# Editing a nanobody against YME1L1-like

The target is the ATP-dependent zinc metalloprotease YME1L1-like from Laurasiatheria, possibly a single domain of it.

Target sequence: MQVTVPRPDVKGGTEILKWYLNKIKFDQSVDPEIIARGTVGFSGAELENLVNQAVLKAAVDEKEMVTMKELEFSKDKILIGHECRSMEIDNKNKTITAYHESGHTI

Starting nanobody, numbered sequentially: QVQLVESGGGVVQPGRSLRLSCAASGSVSSILSMGWYRQAPGKQRELVASIEIRLPLTNYADSVKGRFTISRDNSKNTMYLQMNSLKPEDTAVYYCYAEVAIGVRLGMPETEDYWGQGTQVTVSS

Folding the sequences together gives this model.
């Protein structure tokens, strides 16, 4: 089914990230526009997950607040998930595995 | 603690404008967001507009988009609601609201809500 649903552009993504970041504690390093530029194509739900994962990363690392490091970590984690989903679809359709499995986590 | 004092309410004819003010005092440096709620007779209190302080962002109820504008004077700790093209359905008690940080848990602010006493806005012929 072809349904063209626009995903947020950089400006829209920045506003979505601001919405979720304003619900958490973060330091002065945080710049939502920088994250938005690296997440073109993310849905609002994926941007929410990005922020939630950054909070979890900060907690695991025993930090009191989120910094750009946690946000970038979360961005990379979600991007890896996109790659895994694409590879799964290819395997299902053609059973072509043209890669070496070097790891299943980052 | 935070204290919120609303002003600017009144009785106006449809199509006219009002501007509400909400002055915050006390521990104002911990305010994360401010906003306006309204409650009409027989209805639940509803969000009208809000403004986030740290990463500026405004939000509006669909019923007021394009007619109402929320703003904040950072130097005076005062929030404003400019209400244009007022309709009878805008008749309500308008409450100023502030979300204030009181601590941190798992990287998330723990918060406390503060409310003004309310100011009546009546739109009628």
């Amino acid at each position: 089914m072809q349904v063209t649903v626009p995903r947020p552009d950089v400006k829209g993504g920045t506003e979505i990230l601001k919405w979720y970041l304003n619900k958490i504690k973060f330091d002065q390093s945080v710049d939502p526009e920088i994250i938005a530029r690296g997440t073109v194509g993310f849905s609002g739900a994926e941007l929410e997950n990005l922020v939630n994962q950054a909070v979890l990363k900060a907690a695991v690392d025993e930090k009191e607040m989120v910094t750009m490091k946690e946000l970038e970590f979360s961005k990379d984690k979600i991007l890896i998930g996109h790659e895994c989903r694409s590879m799964e679809i290819d395997n299902k359709n053609k059973t072509i595995t043209a890669y070496h499995e070097s790891g299943h986590t980052i | 603690q935070v204290q919120l004092v609303e002003s600017g309410g009144g009785v106006v004819q449809p199509g006219r404008s009002l501007r509400l003010s909400c002055a915050a005092s006390g521990s104002v440096s911990s305010i994360l967001s401010m906003g306006w709620y309204r409650q009409a007779p027989g209805k639940q209190r509803e969000l009208v507009a809000s403004i986030e302080i740290r990463l500026p962002l405004t939000n509006y109820a669909d019923s007021v988009k394009g007619r109402f504008t929320i703003s904040r004077d950072n130097s005076k700790n005062t929030m404003y609601l400019q209400m244009n093209s007022l309709k009878p359905e805008d008749t309500a008690v308008y409450y100023c609201y502030a979300e204030v940080a009181i601590g941190v848990r798992l990287g998330m602010p723990e918060t406390e809500d503060y409310w003004g006493q309310g100011t009546q806005v009546t739109v009628s012929s």

All structures and outcomes here are computed predictions, not laboratory measurements.

## 1. Mutant E52S

Problem: Is the E52S mutant predicted to lose affinity for the target?

Solution: Yes, predicted affinity is lost. In the parent sequence, Glu52 of CDR2 rests against the target's Asn22. Serine may be too short to replace it, and the mutant has no reliable pose.

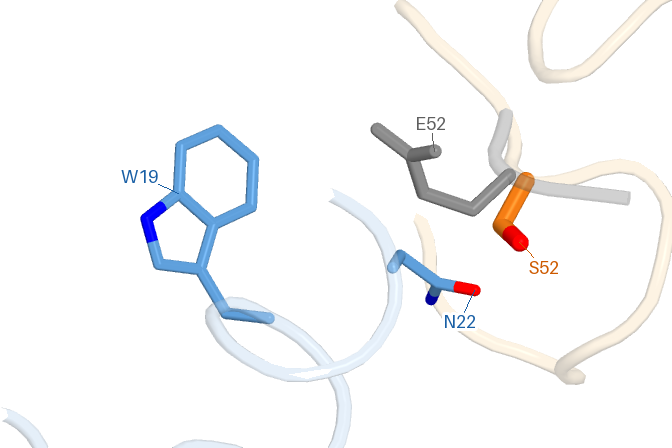
E52S overlaid on the parent pose near Trp19 and Asn22, with the old side chain gray, the new one orange and target residues blue. The close-ups each come from a single predicted structure, whose polar contacts are dashed; only those that persist from model to model count as bonds in the text.

## 2. Mutant L55S

Problem: Is L55S expected to be affinity-enhancing or affinity-reducing?

Solution: It is expected to be reducing. Leu55 of CDR2 nestles among the target's Lys18, Leu21, Phe26 and Pro32, while its backbone hydrogen-bonds to Asn22. Small, polar serine probably leaves this greasy patch unfilled, and no dependable complex emerges.

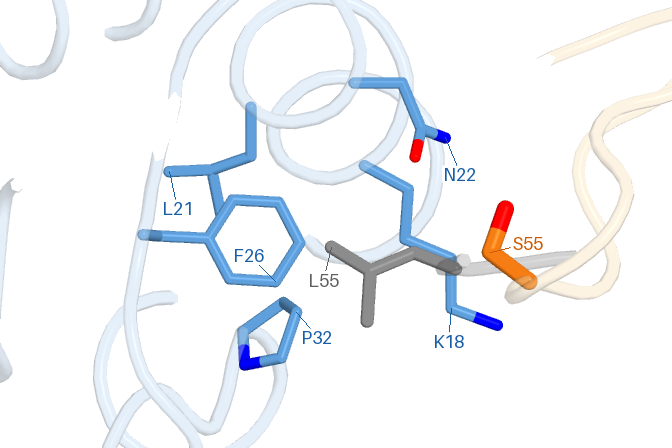
L55S overlaid on the parent pose near the target's Leu21, Phe26 and Pro32.

## 3. Mutant M108F

Problem: Could M108F weaken the interaction with the target?

Solution: Unlikely; it is predicted to strengthen it. Met108 of CDR3 only grazes the target's Lys23, Ile24 and Val55, whereas phenylalanine settles against Ile24 and Val55. Firmer contact with these nonpolar side chains may explain the gain. M108F joins the parent sequence.

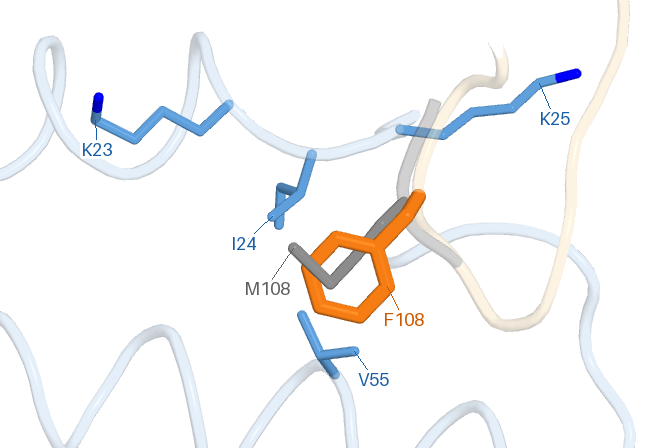
M108F beside the target's Lys23, Ile24 and Val55.

## 4. Mutant E52K

Problem: Does the E52K mutant lose modelled affinity?

Solution: Yes, modelled affinity falls sharply, and the pose becomes uncertain. The edit reverses the charge beside the target's Asn22. Nearby target lysines might repel it, although repulsion cannot explain the loss with neutral serine.

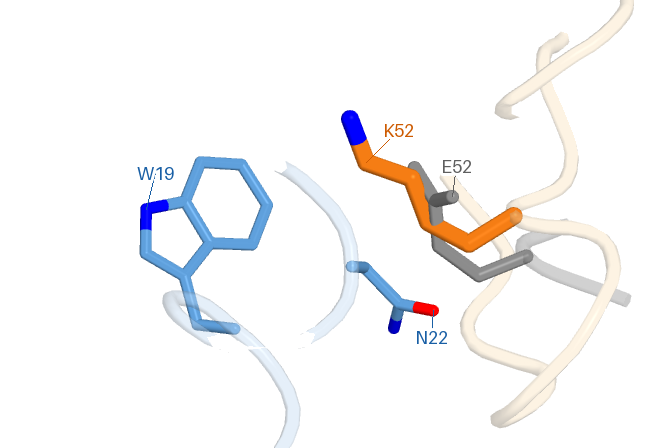
E52K near the target's Trp19 and Asn22.

## 5. Mutant F108N

Problem: Is F108N expected to raise or lower affinity?

Solution: It is expected to raise it. Position 108 trades its packing on the target's Ile24 and Val55 for a backbone-to-backbone hydrogen bond with Lys23. The binder's Leu106 takes over from Gly107 in pairing with the target's Lys25 backbone, and gains contact with Ala58 and Ala59.

The benefit seems to come from a repositioned CDR3, so position 108 need not be hydrophobic. F108N is carried forward.

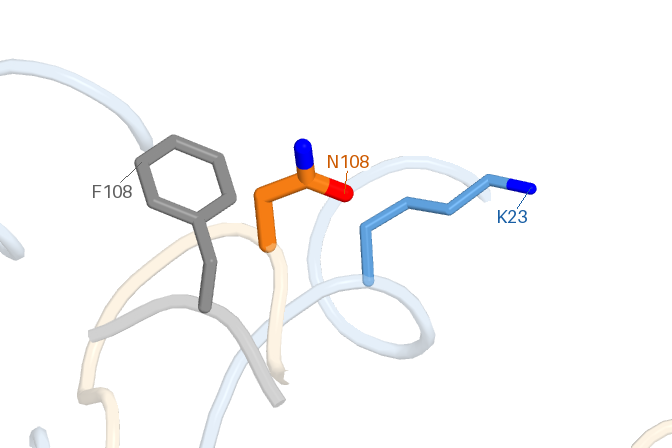
F108N near the target's Lys23, with the old binder overlaid on the new pose.

## 6. Mutant L55D

Problem: Could L55D weaken the interaction?

Solution: Yes, it is predicted to weaken it greatly, leaving no trustworthy pose. Aspartate puts a charge where leucine meets the target's Leu21, Phe26 and Pro32. Stripping water from a carboxylate is costly, and the target's Lys18 apparently offers too little compensation.

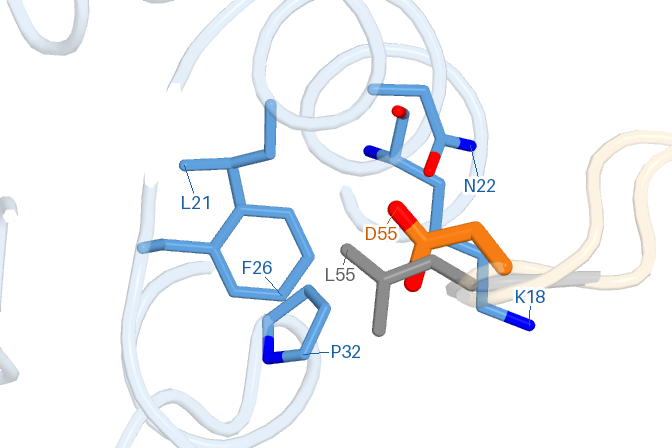
L55D overlaid on the parent pose near the target's Lys18, Leu21 and Phe26.

## 7. Mutant L55N

Problem: Is the L55N mutant predicted to lose affinity?

Solution: Yes, the predicted loss is large, and the binder cannot be placed reliably. Asparagine is neutral and near leucine in size, so charge and size alone do not account for the losses here. The patch around the target's Leu21 and Phe26 appears to need a nonpolar partner.

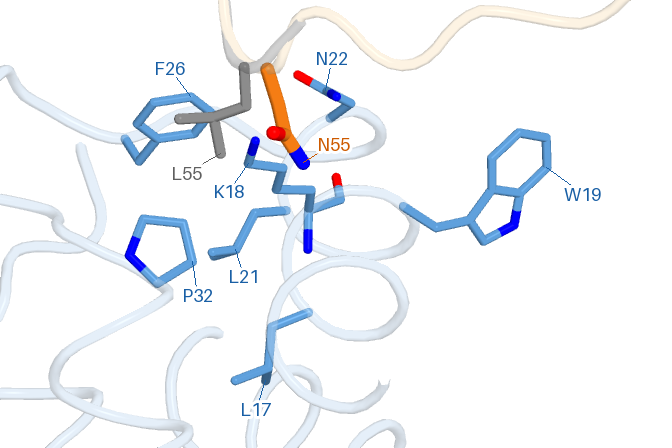
L55N overlaid on the parent pose near the target's Leu21, Asn22 and Phe26.

## 8. Mutant E52P/L106R

Problem: Is E52P/L106R expected to enhance or reduce affinity?

Solution: It is expected to reduce it severely, with no convincing pose. In the parent sequence, Glu52 meets the target's Asn22, while Leu106 pairs with the Lys25 backbone and lies against Val55, Ala58, Ala59 and Met65. Proline could distort CDR2, and arginine brings charge to a nonpolar surface. Their separate effects are unknown.

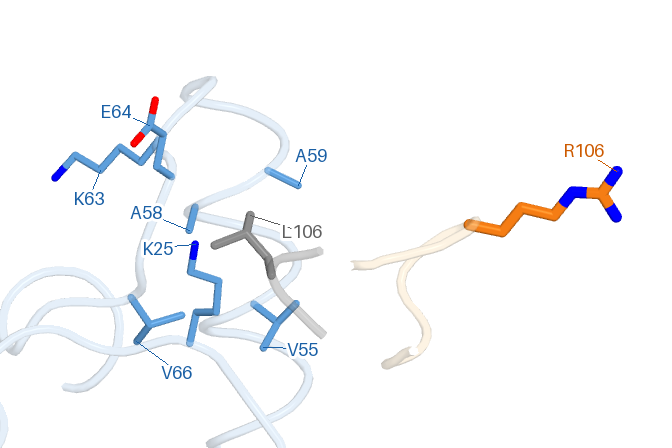
L106R overlaid on the parent pose near the target's Val55, Ala58 and Ala59.

## 9. Mutant P109L

Problem: Could P109L weaken the interaction?

Solution: Unlikely; a stronger interaction is predicted. Pro109 of CDR3 now only brushes the target's Lys23 and Ile24. Leucine presses against both and Lys25, and forms a backbone hydrogen bond with Lys23. Unlike proline, it has a backbone NH to donate.

The binder's Arg54 also gains a hydrogen bond to the target's Leu21 backbone. These gains apparently outweigh Leu106 losing its links to the target's Lys25, Ala58 and Ala59. P109L enters the parent sequence.

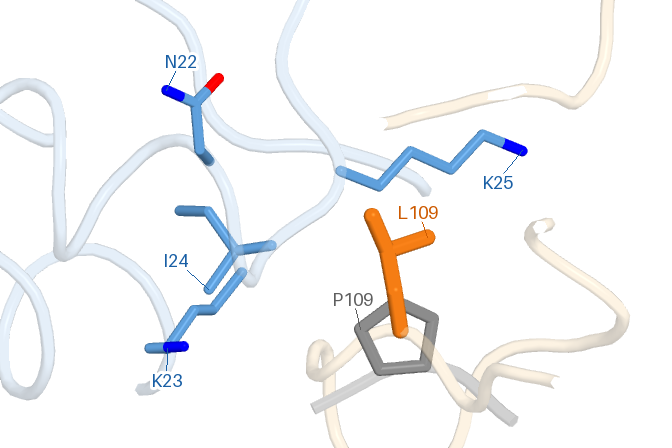
P109L beside the target's Lys23, Ile24 and Lys25.

## 10. Mutant E52L

Problem: Does the E52L mutant lose predicted affinity?

Solution: Yes, predicted affinity drops steeply, and the pose is unresolved. Leucine offers bulk beside the target's Asn22 but no polar tip. Since serine and lysine also fare worse, glutamate's combination of reach and negative charge may matter. Its modest contact does not fully explain this sensitivity.

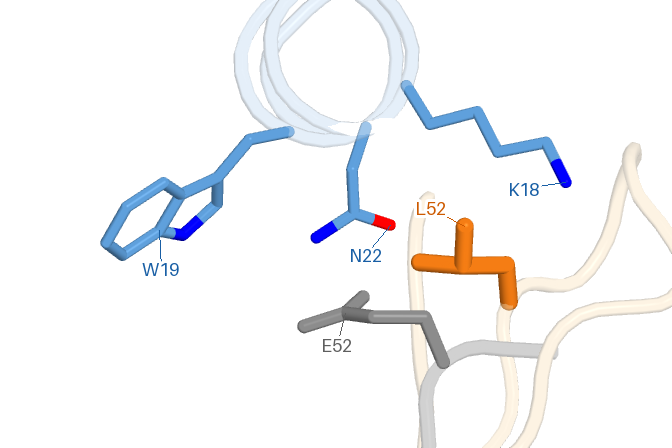
E52L near the target's Lys18, Trp19 and Asn22.

## 11. Mutant R54Y

Problem: Is R54Y expected to be affinity-enhancing or affinity-reducing?

Solution: It is expected to be strongly reducing, and no reliable complex forms. Arg54 of CDR2 hydrogen-bonds to the target backbone at Leu21, Asn22 and Ile24, and leans on Phe26. Tyrosine's single hydroxyl probably cannot replace arginine's fan of hydrogen-bond donors.

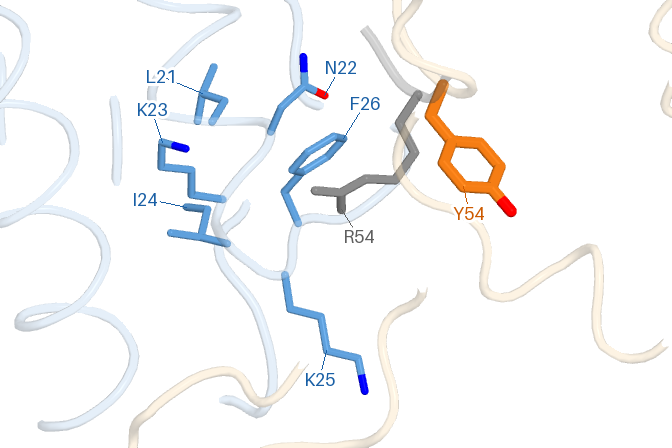
R54Y overlaid on the parent pose near the target's Leu21, Asn22, Ile24 and Phe26.

## 12. Mutant R54P

Problem: Could R54P weaken the interaction?

Solution: Yes, it is predicted to weaken it drastically, leaving the pose in doubt. Proline has no donors for the target backbone that Arg54 grips, and it may also bend CDR2. Together with tyrosine, this suggests that arginine's hydrogen bonds anchor the loop.

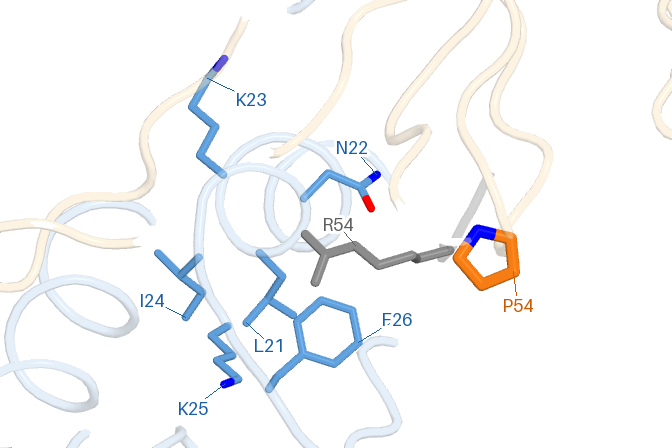
R54P overlaid on the parent pose near the target's Leu21, Asn22, Ile24 and Phe26.

## 13. Mutant L109N

Problem: Is the L109N mutant predicted to lose affinity?

Solution: Yes, predicted affinity is lost. Asparagine keeps the backbone pairing with the target's Lys23, adds another hydrogen bond to that backbone and still contacts Ile24, but it no longer reaches Lys25.

The binder's Leu106 gains contact with the target's Ala58, Ala59 and Met65, while Arg54 loses its bond to Leu21. Leucine's nonpolar packing at position 109 seems worth more than the added hydrogen bond.

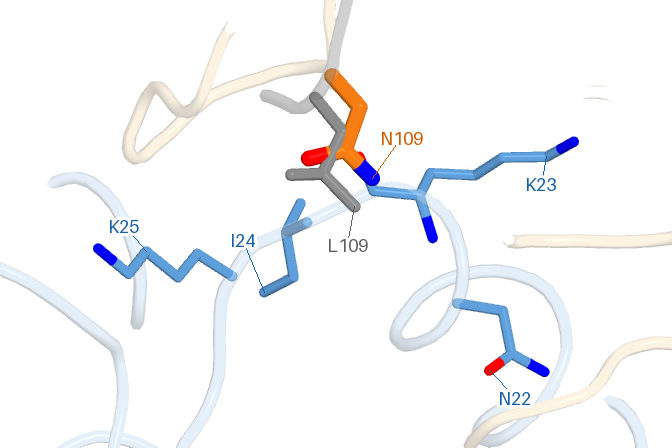
L109N beside the target's Lys23, Ile24 and Lys25.

## 14. Mutant N59D

Problem: Is N59D expected to raise or lower affinity?

Solution: It is expected to do neither. Position 59 in CDR2 makes no lasting target contact as asparagine or aspartate, so the new charge probably has little to act on. The parent sequence keeps Asn59.

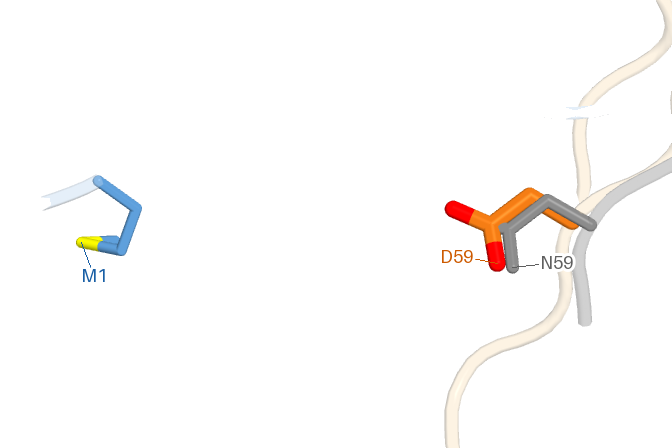
N59D shown with the target's Met1.

## 15. Mutant A101N/G107Y

Problem: Could A101N/G107Y weaken the interaction?

Solution: Unlikely; the pair is predicted to strengthen it. In CDR3, Ala101 has no stable target contact, and asparagine just reaches the target's Lys25. Gly107 skims the target's Ile24, Lys25 and Val55, whereas tyrosine sits against Ile24.

The binder's Leu106 regains its backbone bond with the target's Lys25 and its contact with Ala58, and Leu57 shifts from the target's Glu15 to Lys18. Arg54 loses its hydrogen bond to the target's Leu21, and Leu109 its bond to Lys23. Tyrosine's packing is a plausible contributor, but neither edit is tested alone. Both are carried forward.

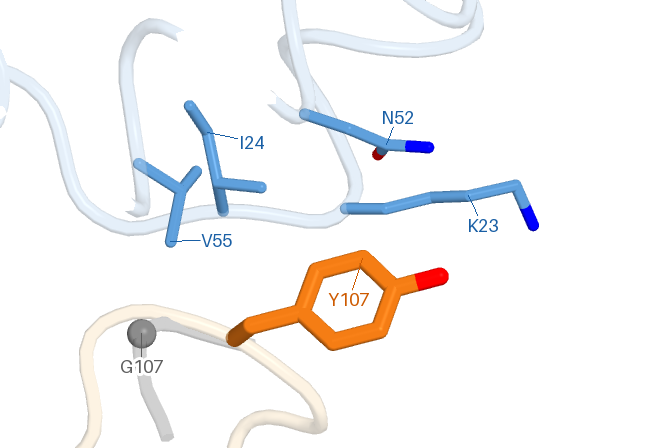
G107Y near the target's Lys23, Ile24 and Val55.

## 16. Mutant L109D

Problem: Does the L109D mutant lose modelled affinity?

Solution: Yes, modelled affinity falls. Leucine lies along the target's Lys23, Ile24 and Lys25, but aspartate holds no lasting contact despite the two positive charges. The binder's Gly103 gains a hydrogen bond to the target's Lys25, and Leu106 meets Val55 and Glu64, without making up the loss. Position 109 appears to use the lysines' hydrocarbon stems more than their charged tips.

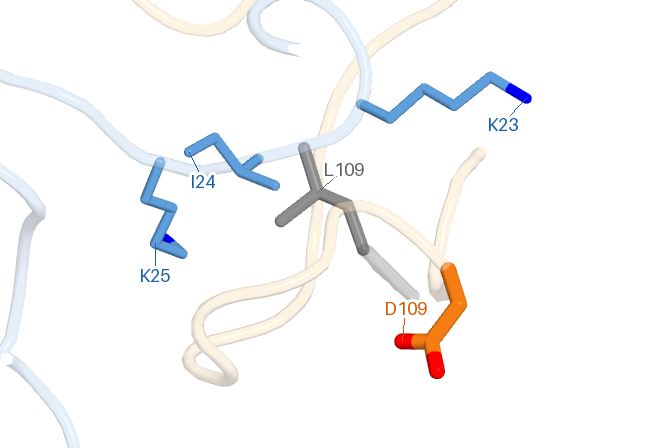
L109D near the target's Lys23, Ile24 and Lys25.

## What the target wants

The best design comes from mutant 15 and differs from the start by A101N/G107Y/M108N/P109L. It is predicted to bind far better than the starting nanobody, with a confidently modelled interface.

Final sequence: QVQLVESGGGVVQPGRSLRLSCAASGSVSSILSMGWYRQAPGKQRELVASIEIRLPLTNYADSVKGRFTISRDNSKNTMYLQMNSLKPEDTAVYYCYAEVNIGVRLYNLETEDYWGQGTQVTVSS

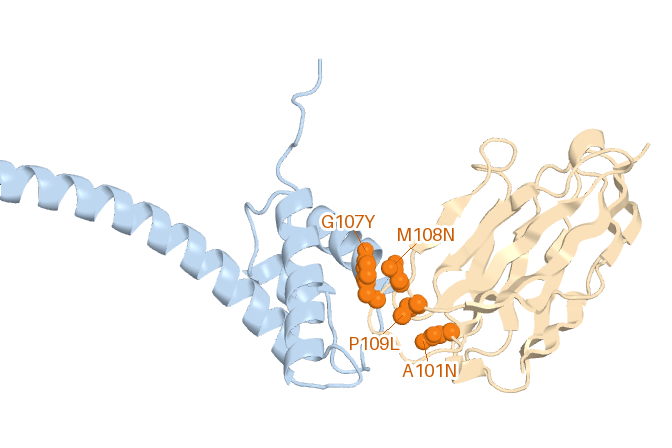
The final complex, with the target pale blue, the binder pale orange and the side chains that differ from the start as orange spheres.

In CDR2, the predictions favor keeping the original residues. Glu52 sits beside the target's Asn22, and Arg54 donates hydrogen bonds to the Asn22 and Ile24 backbone. Leu55 supplies a nonpolar side chain for the patch of Lys18, Leu21, Phe26 and Pro32. Leu57, never edited, covers the target's Lys18 and Trp19.

In CDR3, where all the gains arise, the predictions favor nonpolar contact along the target's Lys23 to Lys25 stretch. Leu109 spans it, and Tyr107, introduced together with Asn101, rests on Ile24. Leu106 pairs with the target's Lys25 backbone and covers Ala58, Ala59 and Met65. Asparagine is preferred at position 108, perhaps for how it sets the loop.

The predictions argue against replacing Glu52 or Arg54, and against polar or charged side chains at binder positions 55 and 109, even where a target lysine lies close by.